A small greasy patch bordered by lysines asks a binder to cover nonpolar side chains while accommodating the charges beside them. The site considered here, on a HEPN domain-containing protein from Aquimarina, poses this problem for a 65-residue helical minibinder. All structures and binding effects below are computed rather than measured, and may be mistaken.

Target sequence: MKILLLIVTFTFSLGDTVRVEDIREAYKTCSESKEKAEQFYELTQKGLQNKGAIYQAYHGAALALKASFSLNPFSKISYFSKAKKMIDESILSEPDNIELRMIRLSIQTNSPKITGYNKNVEEDKDYIFDNIDKVEDEKLKLYIENFIAQSSIFSD

Starting binder: SEQEEINKEIAKMRDAAAKGEAPEENIPKIYDFVEKNLDKLSKSQMNSLAQIHVVFMKLYEKEQQ

Here is the predicted structure of the unmutated complex.
């Protein structure tokens, strides 16, 4: 009885929850192919079962990637517009969350200029620069520092 | 009504595309309009916006040549 109950509980927990750490890892490679972008979309969609602006913002990023791989103009407009809404609303709800600023910066710098989604680049760069040393979570700090190191927008 | 205002704005965008207005000014307006009205747009309205977007993208591509 006790062993069976433990196994069921453990299996159920592993199958039903998406951790932000899983999303962060998938984000590193999600743009490399349509298949990886789709996997990231499904992962972050499942992540919406969790509360928090971070899950909304990563799903917004997944929608922006889905828009980038869409050939159908209907789908492209729909996905990208929803991506903008989710990312911007997440930041409004948690304006001091540096990871949300990193996500918006990532999307705005990689989106075509003609979308007009590029108005917060300097704002988000400044926020990250001013606040990265204050990040207490060392794994998160390293994650954002790696984003900075790989991004040309922080180069002089 | 809200639907009348939506159709009026779509008509303005369609006219702008037909007149060959600047895609750089108009394509962002499509994305902003869809974002603002995300749950209010019918499939038919979205198809209209997609067709307008195609026209502006063709104009944009021509400008880049």
């Amino acid at each position: 009885m006790k062993i069976l109950l433990l196994i069921v509980t453990f299996t159920f927990s592993l199958g039903d929850t998406v951790r932000v750490e899983d999303i962060r890892e998938a984000y590193k490679t999600c743009s490399e192919s349509k298949e990886k972008a789709e996997q990231f979309y499904e992962l972050t969609q499942k992540g919406l079962q969790n509360k928090g602006a971070i899950y909304q913002a990563y799903h917004g990023a997944a929608l922006a990637l889905k828009a980038s791989f869409s050939l159908n103009p209907f789908s492209k407009i729909s996905y990208f517009s929803k991506a903008k809404k989710m990312i911007d609303e997440s930041i409004l709800s948690e304006p001091d969350n540096i990871e949300l600023r990193m996500i918006r910066l990532s999307i705005q710098t990689n989106s075509p200029k003609i979308t007009g989604y590029n108005k917060n680049v300097e704002e988000d760069k400044d926020y990250i620069f001013d606040n990265i040393d204050k990040v207490e979570d060392e794994k998160l700090k390293l994650y954002i520092e790696n984003f900075i190191a790989q991004s040309s927008i922080f180069s002089d | 009504s809200e639907q009348e205002e939506i159709n009026k704005e779509i008509a303005k965008m369609r006219d702008a595309a037909a007149k060959g207005e600047a895609p750089e000014e108009n394509i962002p307006k499509i994305y902003d309009f869809v974002e603002k009205n995300l749950d209010k747009l019918s499939k038919s309205q979205m198809n209209s916006l997609a067709q307008i977007h195609v026209v502006f993208m063709k104009l944009y591509e021509k400008e880049q040549q």

The binder's second helix lays Tyr31 against target Ile77, Phe80 and Thr115, and points Asp32 and Glu35 at target Lys84. Its third helix covers target Pro73 and Phe74. Throughout, residues numbered above 65 are the target's and the rest are the binder's. Each step mutates the incumbent, the best design so far, and its mutations are kept only if the prediction improves.

Step 1 combines P28T, N47Y and A50F, and computed binding goes down sharply. In the incumbent, Pro28 rests on target Ile114, Thr115 and Gly116, while Asn47 and Ala50 meet Phe74. The new aromatic rings may crowd that phenylalanine, but the variant cannot be placed reliably enough to tell.

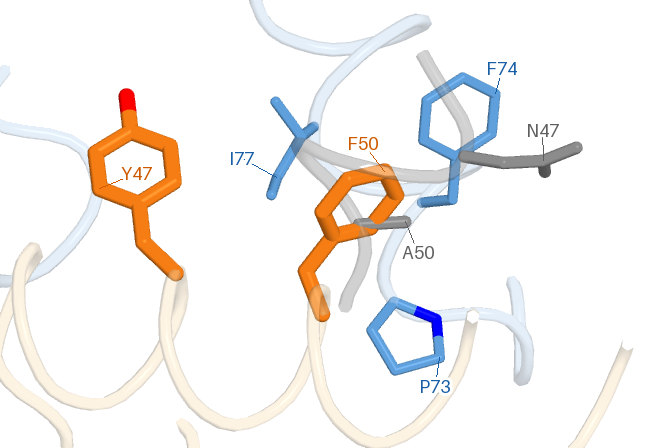
A50F and N47Y beside target Pro73, Phe74 and Ile77, with old side chains gray, new ones orange and target residues blue. The close-ups each come from a single predicted structure, whose polar contacts are dashed; the text counts only contacts that most of the models share.

Step 2, with Y31H, E35K and L38M, is predicted to be very damaging. No dependable bound structure emerges. Histidine offers the target's nonpolar patch less surface than Tyr31, and Lys35 puts a positive charge where glutamate pairs with target Lys84, so either could contribute.

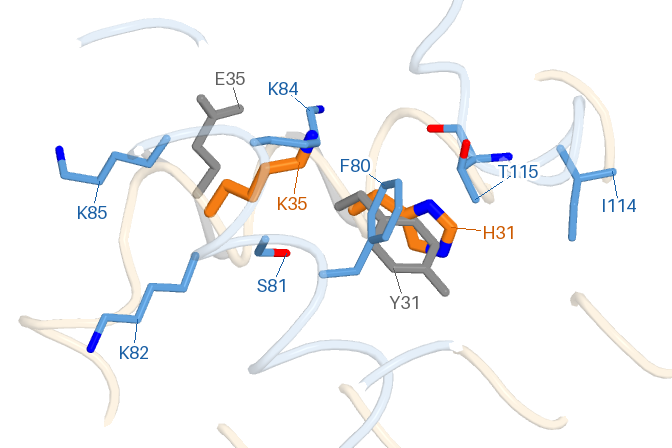
Y31H and E35K, overlaid on the incumbent's pose, near target Phe80, Lys84 and Lys85.

Step 3 makes I27E, P28L and E35Q, and computed binding falls steeply. Ile27 and Pro28 both lie against target Ile114, where a carboxylate would probably be a poor substitute for hydrocarbon. Gln35 also lacks the charge for a salt bridge. The variant's own contacts remain uncertain.

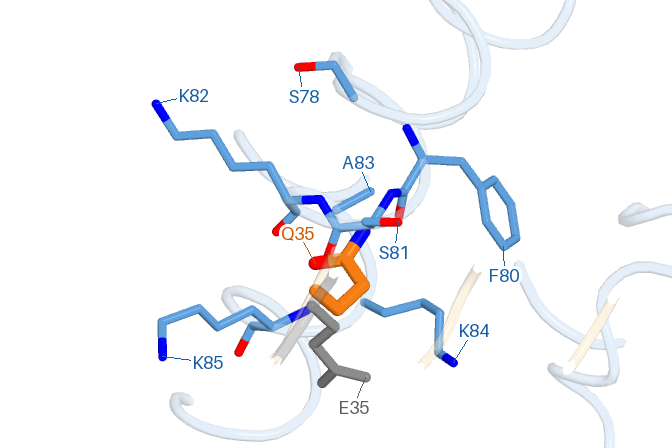
E35Q, superimposed on the incumbent's pose, with target Ser81, Lys84 and Lys85.

In step 4, K43R, M46L and A50L send computed binding far down. All three original side chains touch target Phe74, and Met46 also reaches Ile77 and Ser78. Branched leucines might fit this surface less well than flexible methionine and small alanine, though there is no trustworthy complex to check.

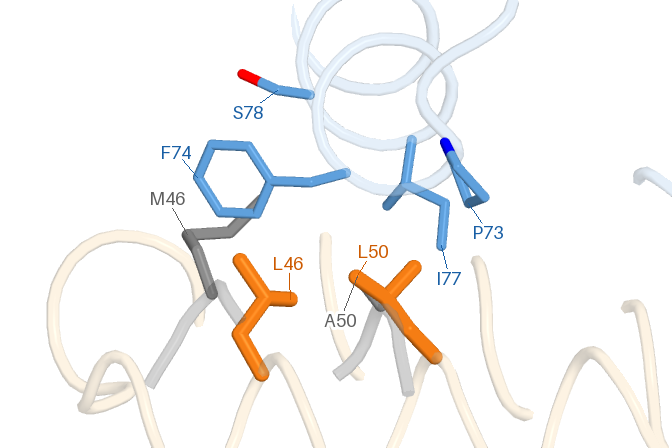
A50L and M46L next to target Pro73, Phe74, Ile77 and Ser78.

Step 5 brings Y31L, D32H and V54L, a set predicted to be severely damaging. It removes the ring lying on target Phe80 and an acid paired with Lys84, and adds bulk by Pro73. With the binder's placement unresolved, these possible costs cannot be separated.

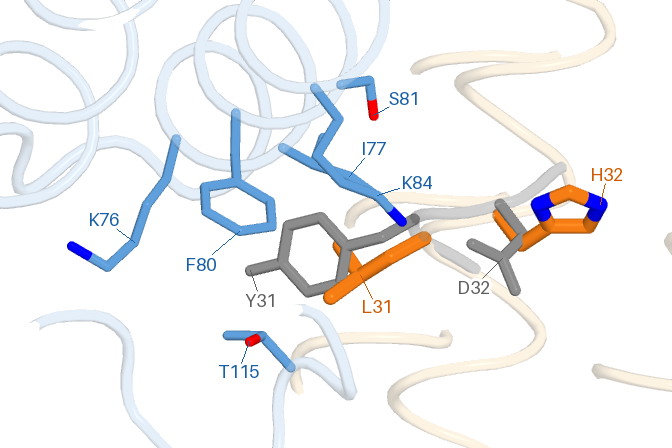
Y31L and D32H with target Ile77, Phe80 and Lys84.

With Y31F, E35Q and M46F in step 6, computed binding drops a long way. Phe31 retains a ring but has no hydroxyl, Gln35 is uncharged, and Phe46 is stiffer than the methionine fitted against target Phe74, Ile77 and Ser78. The modelling finds no convincing arrangement, leaving the cause open.

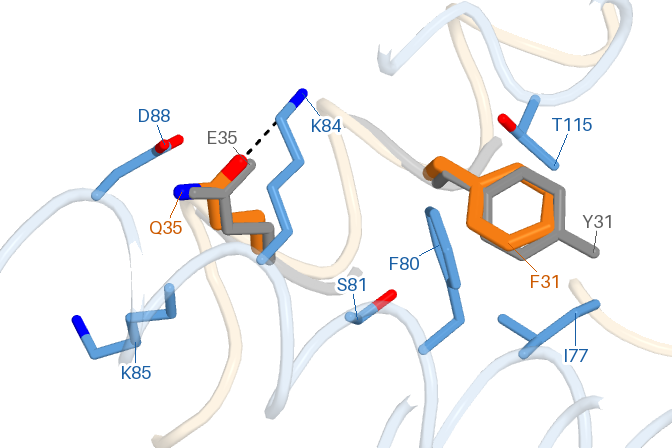
Y31F and E35Q near target Phe80, Lys84 and Lys85.

Step 7 introduces D32N, K43Q and V54P, and is predicted to be highly damaging. Asn32 cannot keep the salt bridge to target Lys84. Proline, replacing the valine on target Pro73, lacks a backbone NH and may distort the third helix. Where this variant would sit is unclear.

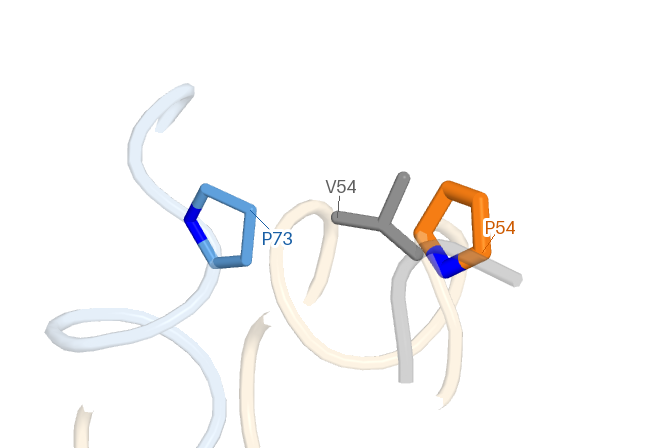
V54P, laid onto the incumbent's pose, beside target Pro73.

Step 8 tests P28V, E35Q and L38E, and computed binding goes down markedly. Val28 keeps target Ile114 and Gly116 but misses Thr115. Gln35 trades the salt bridge to Lys84 for a hydrogen bond, and Glu38 only grazes Lys82 and Lys85, whereas leucine lies against Lys82. Binder Lys43 also leaves Phe74. This suggests that an acid merely near lysines does not make up for lost packing.

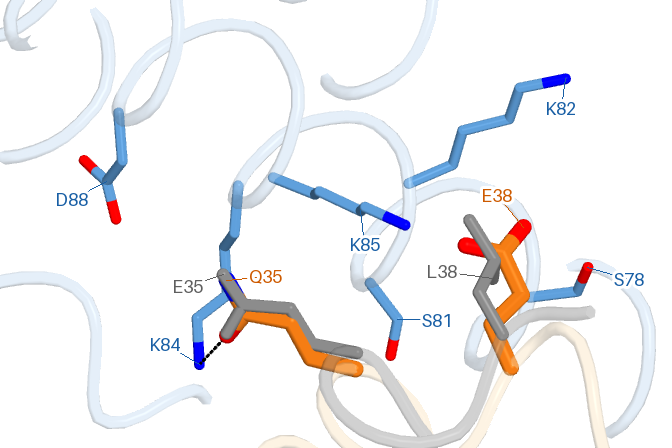
E35Q and L38E among target Lys82, Lys84 and Lys85.

In step 9, V34H, L38P and M46W are predicted to do heavy damage. A polar ring replaces the valine on target Ile77 and Ser81, proline enters the second helix, and a large indole takes methionine's place by Phe74. Crowding or backbone strain is plausible, but no credible binding geometry is available to show it.

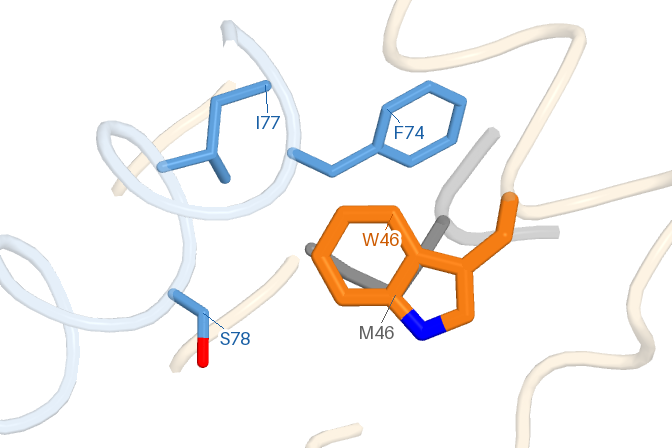
M46W with target Phe74, Ile77 and Ser78.

Step 10 applies V34E, M46A and H53N, and computed binding declines greatly. Ala46 reaches only target Phe74, Asn53 loses the histidine's hold on Ile77, and Glu34 sets a charge against that isoleucine. The backbone hydrogen bond linking Tyr31 and target Ser81 disappears, as does the contact of Lys43 with Phe74. Poorer nonpolar cover for Ile77 is a likely part of the cost.

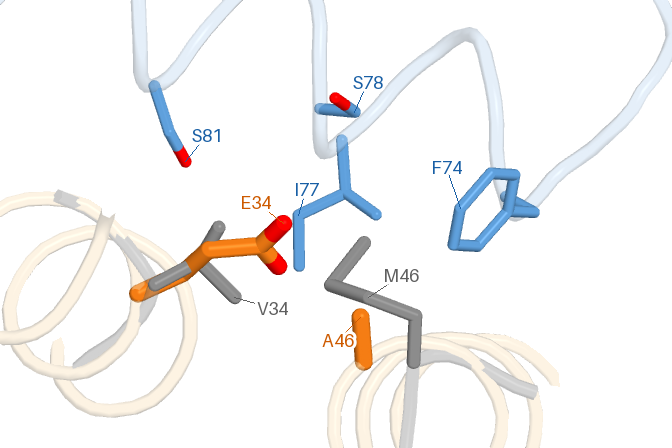
V34E and M46A around target Phe74, Ile77, Ser78 and Ser81.

Step 11, comprising D32E, E35I and Y60F, is predicted to be strongly damaging. Of the acids paired with target Lys84, one lengthens and the other becomes hydrocarbon, while the ring on Ile114 loses its hydroxyl. The charge pairing may be upset, although the variant has no well-defined position on the target.

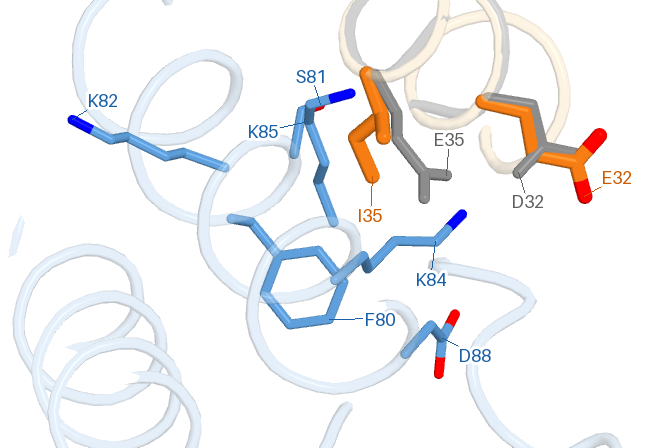
E35I and D32E, overlaid on the incumbent's pose, near target Lys84, Lys85 and Asp88.

After V34I, N47E and H53L in step 12, computed binding is far down. Glu47 and Leu53 preserve the contacts with target Phe74 and Ile77, but Ile34 touches only Ser81. Pro28 leaves Thr115 and Gly116, and Tyr31 loses its hydrogen bond. The second helix may have shifted, and new contacts, Leu38 on Ser81 and an Asp39 salt bridge to Lys85, apparently do not compensate.

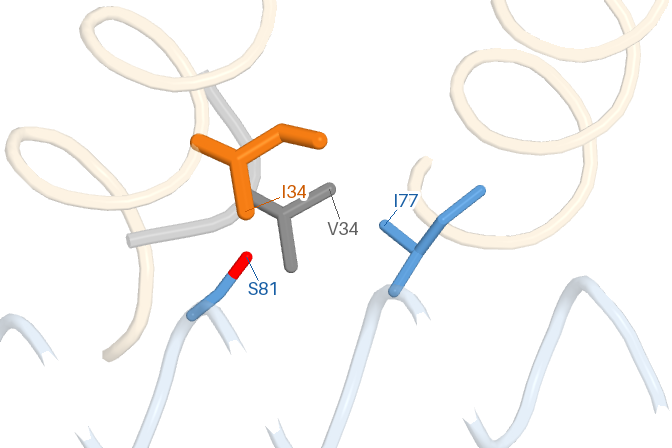
V34I beside target Ile77 and Ser81.

Step 13 makes E35K, N47D and H53R, and computed binding plunges. The complex is too uncertain to inspect. Lys35 could be repelled by target Lys84 and Lys85, and the other mutations put charges where Asn47 and His53 meet nonpolar Phe74 and Ile77.

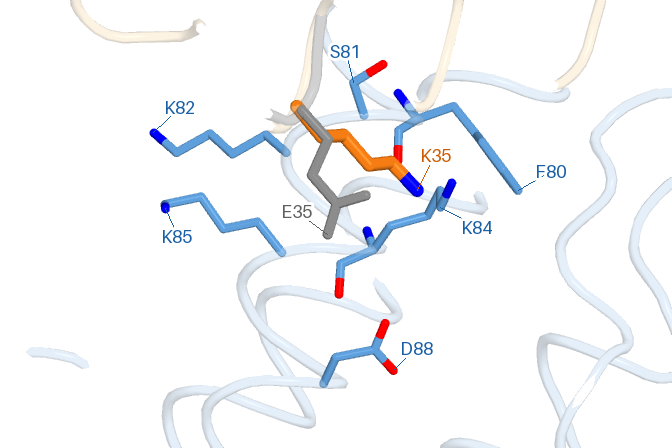
E35K, superimposed on the incumbent's pose, with target Lys84, Lys85 and Asp88.

Step 14 combines E2D, E35A and H53Y, and computed binding goes up. Tyr53 keeps the histidine's contact with target Ile77 and extends to Pro73, plausibly burying more of the greasy patch. Ala35 settles on Ser81, giving up the salt bridge to Lys84 but also removing a negative charge close to Asp88. Position 2 has no lasting target contact before or after. No mutation can be credited alone, and all three pass into the new incumbent.

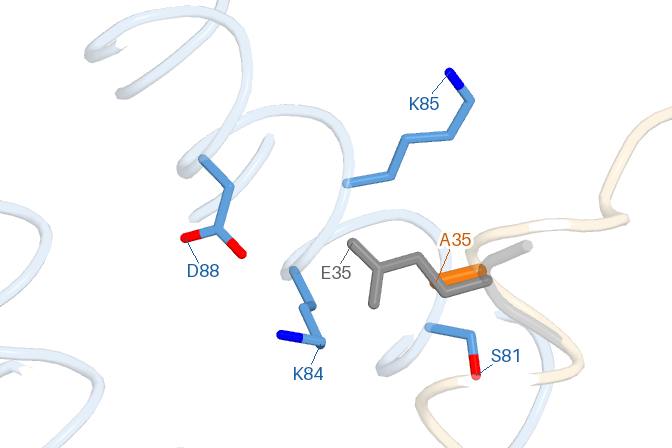
E35A near target Ser81, Lys84, Lys85 and Asp88.

Step 15, with K36E, L38M and L41I, is predicted to be advantageous. Leu38 lies on target Lys82 and Lys85 in the incumbent, while Met38 lies on Ser81 and Lys82, perhaps because an unbranched chain follows the target helix more easily. Positions 36 and 41 stay out of steady contact, though Glu36 might suit the lysine-rich surface from a distance. The three mutations are carried forward together.

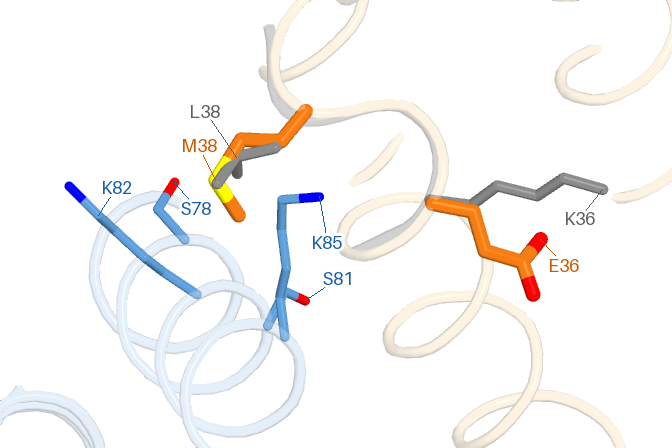
L38M and K36E with target Ser81, Lys82 and Lys85.

In step 16, Y31L, V34T and Y53H take computed binding steeply down. Leu31 keeps the tyrosine's packing partners but not its hydrogen bond to target Ser81. Thr34 loses Ile77, and His53 loses Pro73. Binder Ile30 and Met46 also come away from Ile77, so uncovering the nonpolar patch seems to outweigh a new salt bridge from Asp39 to Lys85.

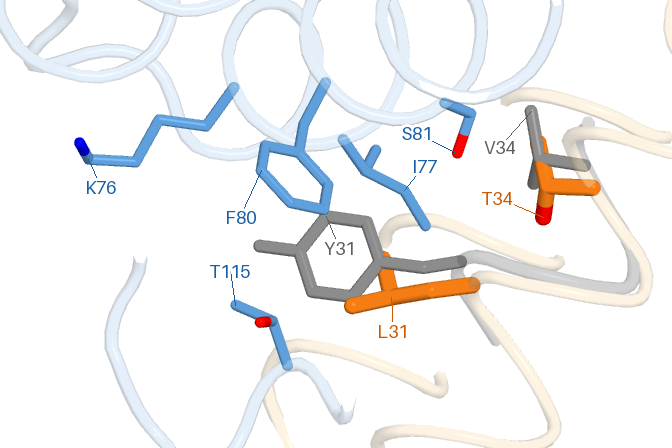
Y31L and V34T next to target Ile77, Phe80, Ser81 and Thr115.

Step 17 tries Y31Q, A35E and A50V, which are predicted to be very damaging. Glutamine replaces the ring on target Ile77 and Phe80, an acid returns near Asp88, and valine enlarges the residue against Pro73 and Phe74. Any of these could matter, and the prediction settles on no bound arrangement.

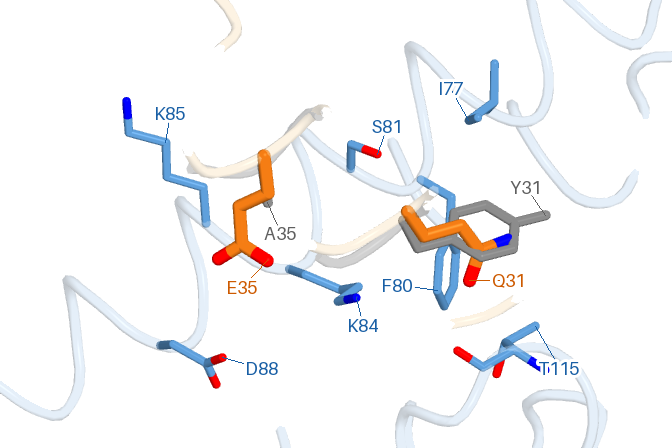
Y31Q and A35E, laid onto the incumbent's pose, near target Phe80, Lys84 and Asp88.

With V34Y, A35S and V54L in step 18, computed binding goes down substantially. Tyr34 adds target Ser78 to the valine's partners, Ser35 gains a hydrogen bond to the backbone of Ser81, and Leu54 stays on Pro73. The only contact lost is that of Met46 with Ser78, so the contacts do not explain so large a fall.

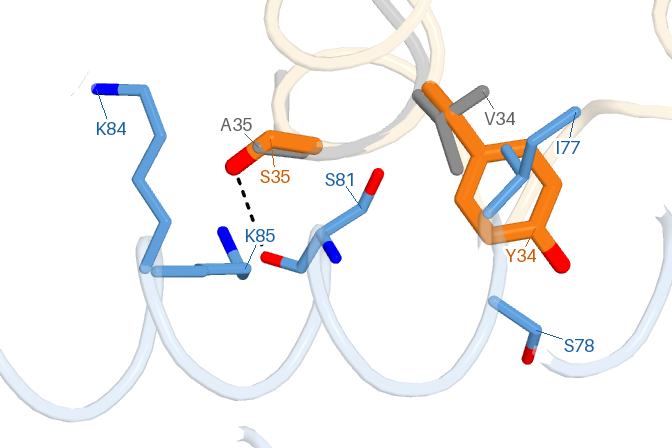
V34Y and A35S beside target Ile77, Ser78 and Ser81.

Step 19 introduces Y31F, A35L and M46R, and is predicted to be severely damaging. Phe31 preserves the tyrosine's contacts, including the backbone hydrogen bond, and Leu35 adds target Lys85. Arg46, however, keeps Phe74 while abandoning Ile77 and Ser78. Val34 and Met38 both leave Ser81, and Asn47 leaves Phe74, suggesting that the added charge or bulk disturbs the fit of both helices.

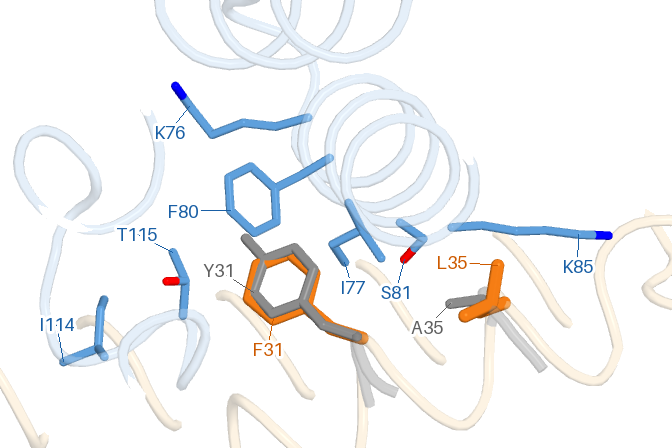
Y31F and A35L with target Ile77, Phe80, Ser81 and Lys85.

The best design is the incumbent from step 15, carrying E2D, E35A, K36E, L38M, L41I and H53Y. Its computed binding is far above that of the start, and its interface is predicted with confidence.

Final binder: SDQEEINKEIAKMRDAAAKGEAPEENIPKIYDFVAENMDKISKSQMNSLAQIYVVFMKLYEKEQQ

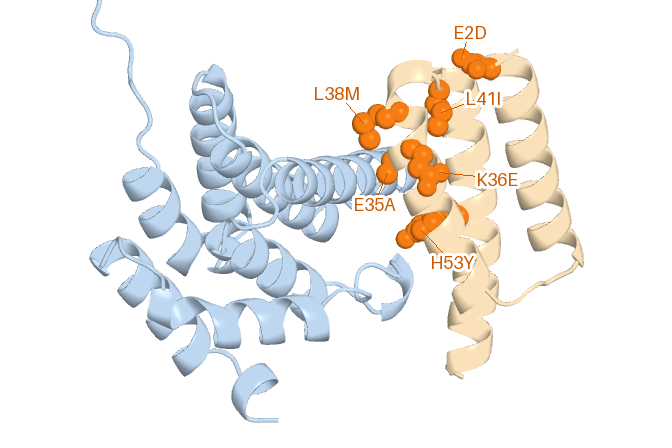
The whole final complex, with the target pale blue, the binder pale orange and side chains that differ from the start as orange spheres.

The predictions favor a binder that surrounds target Pro73, Phe74 and Ile77 with closely fitting, largely nonpolar side chains. On the second helix, that means aromatic Tyr31, which also reaches Phe80 and Thr115, alongside Ile30 and compact Val34. On the third, it means flexible Met46, small Ala50, Val54 and a tyrosine at 53 spanning Pro73 and Ile77, with neutral Asn47 on Phe74. Ile27, Pro28 and Tyr60 cover the neighbouring stretch from Ile114 to Gly116. At the charged border, the favored combination is Asp32 paired with Lys84, alanine at 35 against Ser81, and methionine at 38 along Ser81 and Lys82.

Because the mutations come in groups, the warnings are inferences. The predictions disfavor sets that put new charges against the greasy patch, lysine at 35 or new prolines in the helices, as well as those that enlarge Ala50 or replace Tyr31, Val34 or Met46. An extra salt bridge at the border is not expected to repay lost packing around Ile77.